Q: The target is a GAF domain-containing protein from Bacillaceae, with this sequence: MAFELEILKELETLRQETDCNFVGIALQGKANSEVQWKYAAGNRNEKYKKIAVRYGKGIAGKVISSGQPLMVMDFPHQIKGKSVDYPIMLAEQLVTSFAVPLCADGAIKGVVLVGYRSNQSISDKKQELVKNIVSAWEKQFSSIFKGRRESV

The starting minibinder is: QYVSDEEFERFFKSYKKDFPRRMRFAVRKAEEGGSLENFRNFIRSTEKLFAQFFKQGISPKQKKQLKKLQKKRMKQMKKQLKKLEKKFQ

A: All structures and binding outcomes here are predictions, with no experimental measurements behind them.

Q: The first candidate is Ser14→Glu/Phe25→Trp, in the binder's first helix. Ser14 grazes the target's Glu6 and Lys9, while Phe25 rests against its Gln16 and Glu17. Which is predicted to bind more tightly, this candidate or the starting design, our template?

A: The template. The candidate cannot be placed reliably on the target. Glu14 might be repelled by the target's Glu6, or tryptophan might be too bulky, but the two effects cannot be separated.

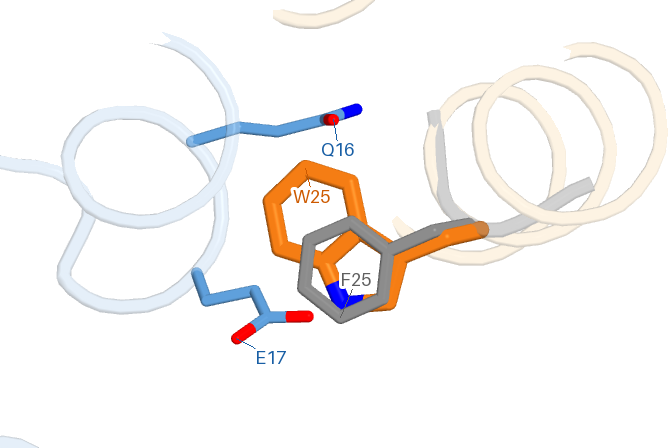
Phe25→Trp is overlaid on the template's pose near Gln16 and Glu17, with the old side chain gray, the new one orange and target residues blue. Throughout, dashed lines are the polar contacts of just the one model drawn; the text counts only contacts that most of the models share.

Q: Binder Lys29, further along that helix, forms a salt bridge with the target's Asp19. After Lys29→Arg, is predicted binding more or less avid?

A: Less avid, it seems, and the docking becomes uncertain. Arginine keeps the positive charge, so the shape or reach of lysine may matter too.

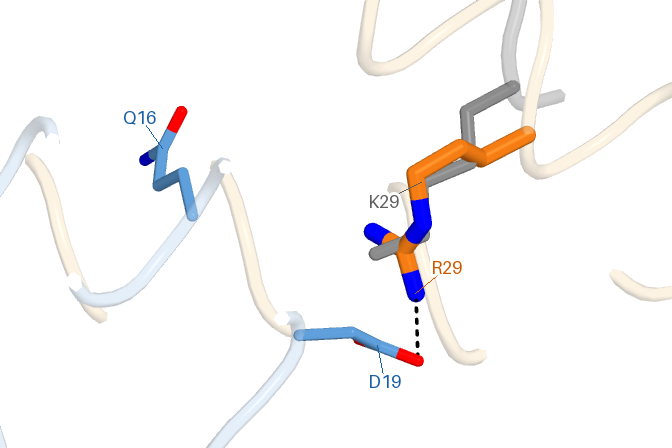
Lys29→Arg is shown with the target's Gln16 and Asp19.

Q: Phe11, in the first helix, lies against the target's Leu5 and Glu6. Is Phe11→Met expected to increase affinity?

A: No, a large decrease is expected, with no dependable binding arrangement. Methionine is also hydrophobic, but its flexible chain may make a poorer surface for the target's Leu5.

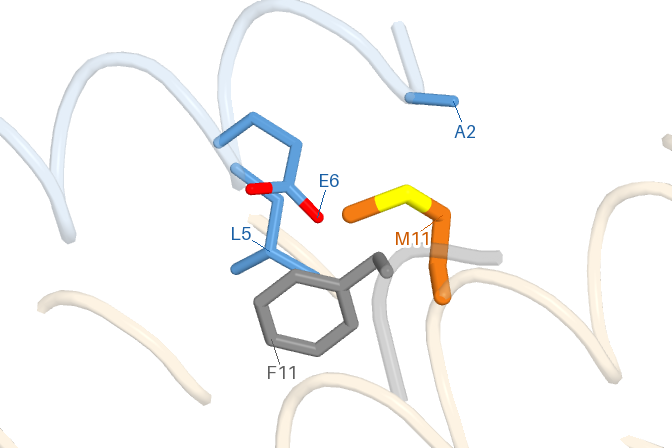
Phe11→Met is shown with the target's Ala2, Leu5 and Glu6.

Q: What about Phe11→Val/Arg22→Leu? Arg22, also in the first helix, hydrogen-bonds to the target's Thr13 and Lys9 backbone, and through its own backbone to Gln16, but sits near Lys9's like charge. Is predicted binding enhanced?

A: No, it is essentially unaltered, so the template stays. Val11 still touches the target's Leu5 and Glu6, Leu22 meets Thr13 and Gln16, and binder Arg10 gains a salt bridge to Glu6. An aromatic ring at 11 is evidently dispensable in this combination. Losing Arg22's hydrogen bonds may be offset by removing its repulsion.

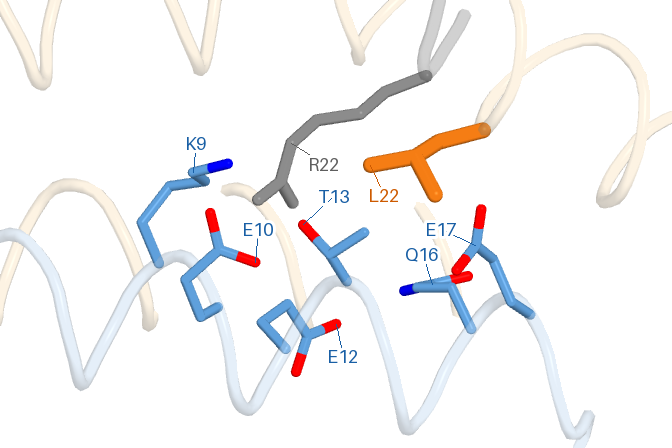
Arg22→Leu is shown with target residues including Lys9, Thr13 and Gln16.

Q: Leu49, in the binder's second helix, nestles against the target's Leu8, Lys9 and Glu12. Compare Leu49→Ala with the template: which is predicted to bind more tightly?

A: The template, by a wide margin. The model finds no convincing fit for the candidate. Alanine is probably too short to cover Leu8 and the nonpolar stems of its charged neighbors.

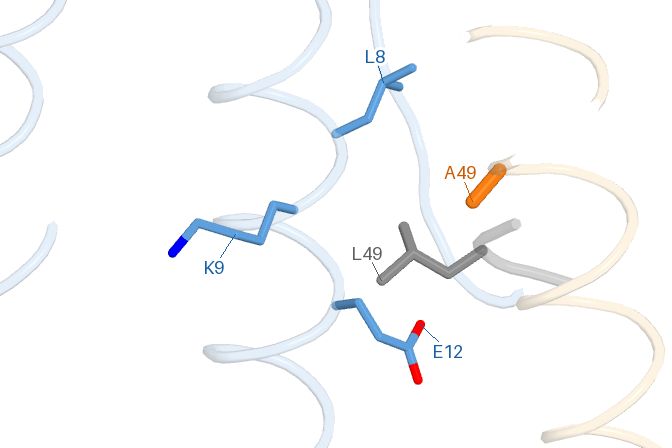
Leu49→Ala is shown with the target's Leu8, Lys9 and Glu12.

Q: Gln52, a turn further on, only brushes the target's Leu8. After Gln52→Trp, is predicted binding more or less avid?

A: Much less avid, it seems, with no trustworthy placement. A lightly contacting residue need not have room around it, and the rigid double ring may not fit here.

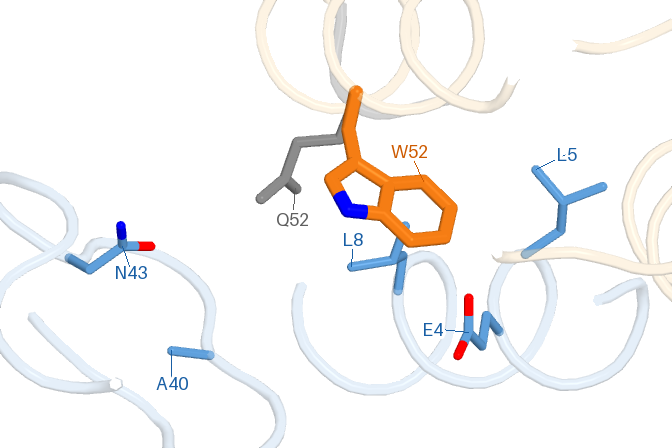
Gln52→Trp is overlaid on the template's pose near the target's Leu8, Ala40 and Asn43.

Q: Ser45, in the second helix, hydrogen-bonds to the target's Glu12 and Arg15. Is Ser45→Gly expected to increase affinity?

A: Yes, a large increase is expected, and this becomes the template. Gly45 makes only glancing contact with those residues. Binder Asn41 now hydrogen-bonds to the target's Arg15, and Gln52 to its Ala40 backbone, while Arg22 loses its bond to Gln16. Glycine usually destabilizes helices, but removing the side chain may let this one settle better against the target.

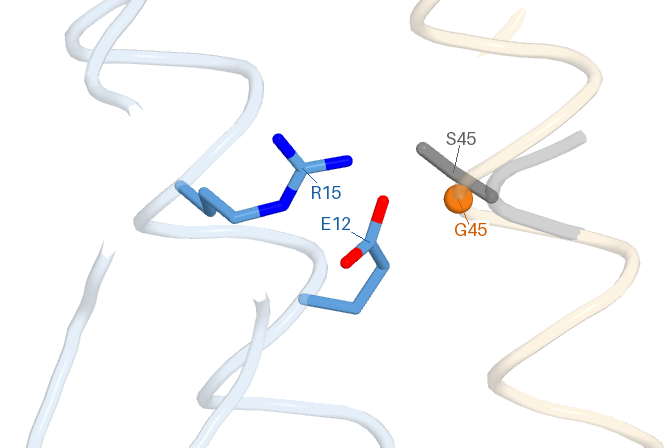
Ser45→Gly is shown with the target's Glu12 and Arg15.

Q: Next is Arg22→Gln/Lys29→Asp. Arg22 still engages the target's Lys9 and Thr13, and Lys29 pairs with its Asp19. Is predicted binding enhanced?

A: No, it is greatly diminished, and the binder's position is unresolved. Turning a salt bridge into two facing negative charges is a plausible cause, though Gln22 may contribute.

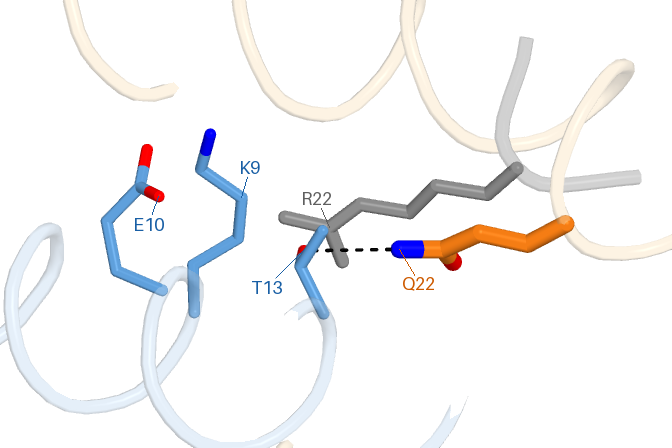
Arg22→Gln is shown with the target's Lys9, Glu10 and Thr13.

Q: In Tyr15→Glu/Phe53→Asn/Gln56→Met, the original Tyr15 leans on the target's Lys9. Phe53 in the second helix and Gln56 in the following loop both touch its Leu5 and Leu8. Which is predicted to bind more tightly, candidate or template?

A: The template. Glu15 still touches the target's Lys9 and Met56 adds Glu4, but Asn53 keeps only Leu5. Binder Leu49 also loses Glu12, and Arg22 its bond to the Lys9 backbone. Poorer hydrophobic cover of the two leucines may outweigh the contacts gained, although no single edit can be blamed.

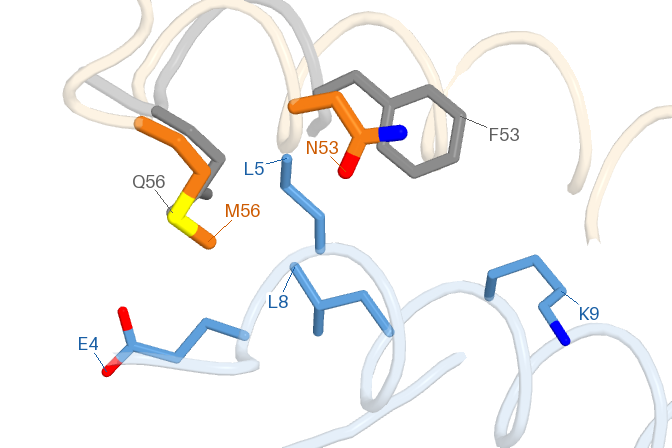
Gln56→Met and Phe53→Asn are shown with the target's Glu4, Leu5, Leu8 and Lys9.

Q: Glu7, early in the first helix, touches the target's Ala2, and Gln56 lies on its Leu5 and Leu8. After Glu7→Ile/Gln56→Glu, is predicted binding more or less avid?

A: Far less avid, it seems, and no clear complex emerges. Glu56 would bring a negative charge beside the target's leucines and Glu4, which could be costly. Ile7's share is unknown.

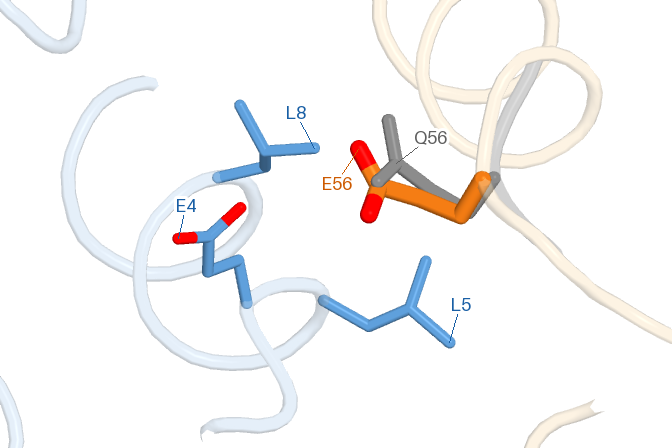
Gln56→Glu is shown with the target's Glu4, Leu5 and Leu8.

Q: Take Glu7→Asp/Phe11→Tyr/Phe25→Met. On the target, Glu7 contacts Ala2, Phe11 now spans Leu5, Glu6 and Lys9, and Phe25 covers Gln16 and Glu17. Is affinity expected to increase?

A: No, a steep decrease is expected. The edits look conservative, yet the docking becomes unreliable. Aspartate is less suited to helices, tyrosine adds a hydroxyl that may be buried, and methionine gives up a flat ring. Any of these could matter.

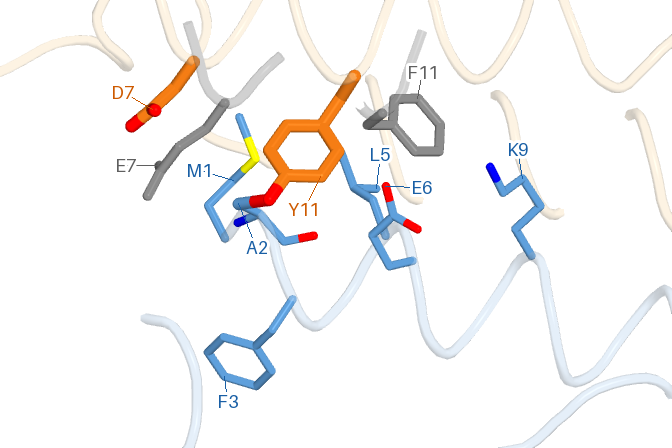
Phe11→Tyr and Glu7→Asp are shown with target residues including Ala2, Leu5, Glu6 and Lys9.

Q: Another candidate is Glu7→Met/Asp18→Tyr/Leu49→Met. Glu7 touches the target's Ala2, and Leu49 its Leu8, Lys9 and Glu12. Asp18, in the first helix, forms a salt bridge to the target's Lys9 but lies near its Glu10. Is predicted binding enhanced?

A: No, it is sharply diminished, without a credible bound position. That fits a preference for leucine's branched shape at 49, but the other two edits leave the cause open.

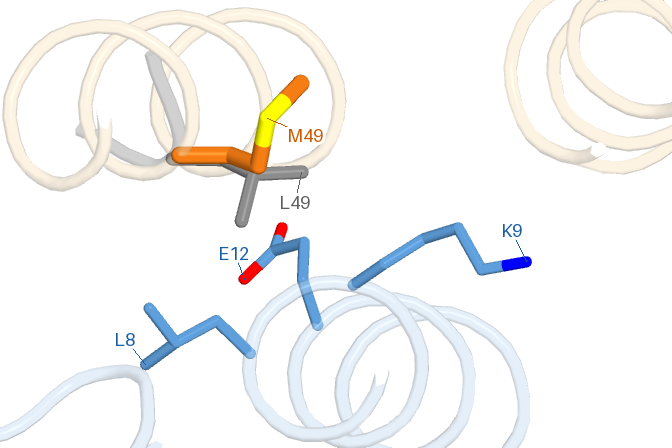
Leu49→Met is overlaid on the template's pose near the target's Leu8, Lys9 and Glu12.

Q: Gln52 now rests on the target's Leu8 and hydrogen-bonds to its Ala40 backbone. Compare Gln52→Tyr with the template: which is predicted to bind more tightly?

A: The template, by far, and the candidate's placement is doubtful. Tyrosine and tryptophan each fare badly here as single edits, suggesting that the space suits a slender, flexible side chain.

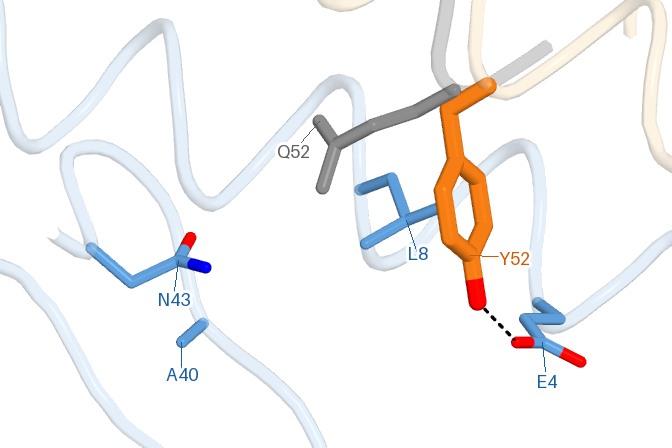
Gln52→Tyr is shown with the target's Glu4, Leu8, Ala40 and Asn43.

Q: Consider Asp18→Thr/Asn41→Asp/Gln56→Val. Asp18 pairs with the target's Lys9 near Glu10, Asn41 in the second helix hydrogen-bonds to its Arg15, and Gln56 touches its Leu5 and Leu8. Is predicted binding more or less avid?

A: Much more avid, it seems, and all three edits enter the template. Asp41 forms a salt bridge with the target's Arg15 and a hydrogen bond to Gln16, while Val56 sits against Glu4 and Leu5. Thr18 has no lasting target contact, and Arg22 loses its bond to the Lys9 backbone. The new charge pair, relief of repulsion from Glu10 and a nonpolar neighbor for Leu5 could all help, but none is isolated.

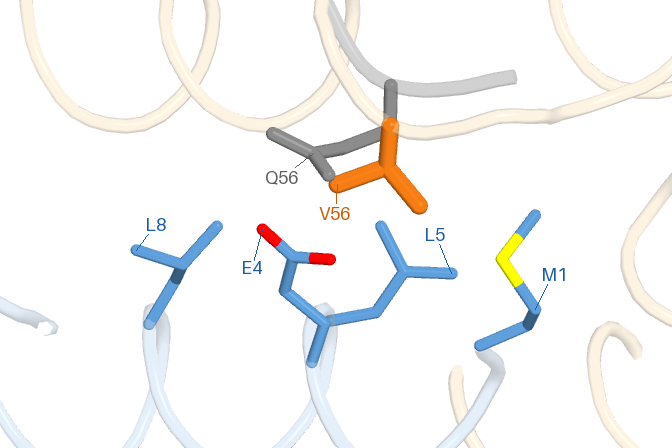
Gln56→Val is shown with the target's Met1, Glu4, Leu5 and Leu8.

Q: In this template, Arg22 touches and hydrogen-bonds to the target's Thr13, and Gln52 retains Leu8 and the Ala40 backbone. Is Arg22→Leu/Gln52→Lys expected to increase affinity?

A: Yes, an increase is expected, and both edits are kept. Leu22 stays against the target's Thr13. Lys52 preserves glutamine's contacts and adds a hydrogen bond to Asn43. Binder Arg21 picks up a salt bridge to Glu17 and Phe25 a contact with Gln16, while Phe11 loses Lys9. Lysine's reach may help, but the gain belongs to the pair.

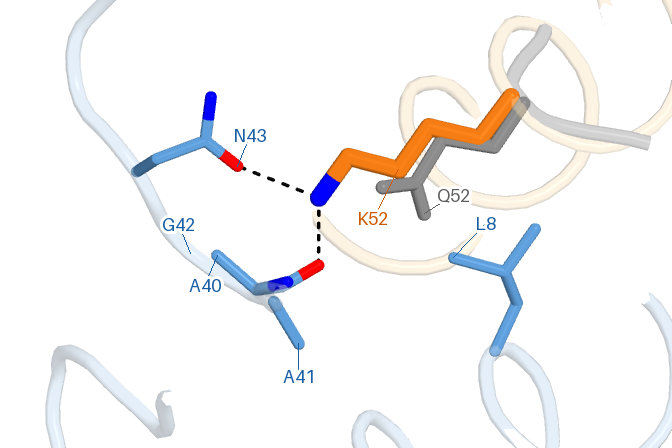
Arg22→Leu's partner edit, Gln52→Lys, is shown with target residues including Leu8, Ala40 and Asn43.

Q: Which design comes out best overall?

A: That last one, carrying Asp18→Thr/Arg22→Leu/Asn41→Asp/Ser45→Gly/Gln52→Lys/Gln56→Val. It is predicted to bind far better than the start, with a confidently modelled interface. Its sequence is: QYVSDEEFERFFKSYKKTFPRLMRFAVRKAEEGGSLENFRDFIRGTEKLFAKFFKVGISPKQKKQLKKLQKKRMKQMKKQLKKLEKKFQ

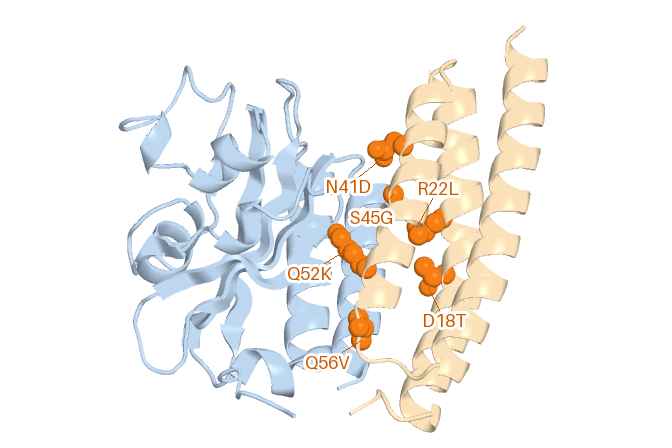
The final complex has the target in pale blue, the binder in pale orange and the side chains that differ from the start as orange spheres.

Q: What does this target want from a binder?

A: The predictions favor two helices laid along the target's N-terminal helix, with nonpolar side chains over its Leu5 and Leu8. Binder Phe8, Phe11, Leu49, Phe53 and Val56 supply that cover, while Tyr15, Leu22 and Phe25 lie along the target's Lys9, Thr13, Gln16 and Glu17.

Around this core they favor complementary charges: binder Asp41 for the target's Arg15, Arg21 for Glu17 and Lys29 for Asp19. Position 52 suits a slim hydrogen-bond donor that reaches the target's Ala40 backbone and Asn43. Glycine at 45 is the one gain traceable to a single edit.

They disfavor aromatic rings at 52, alanine at 49, methionine at 11 and arginine at 29. On weaker evidence from combined edits, they also argue against acidic residues at 29 and 56 and a small polar residue at 53.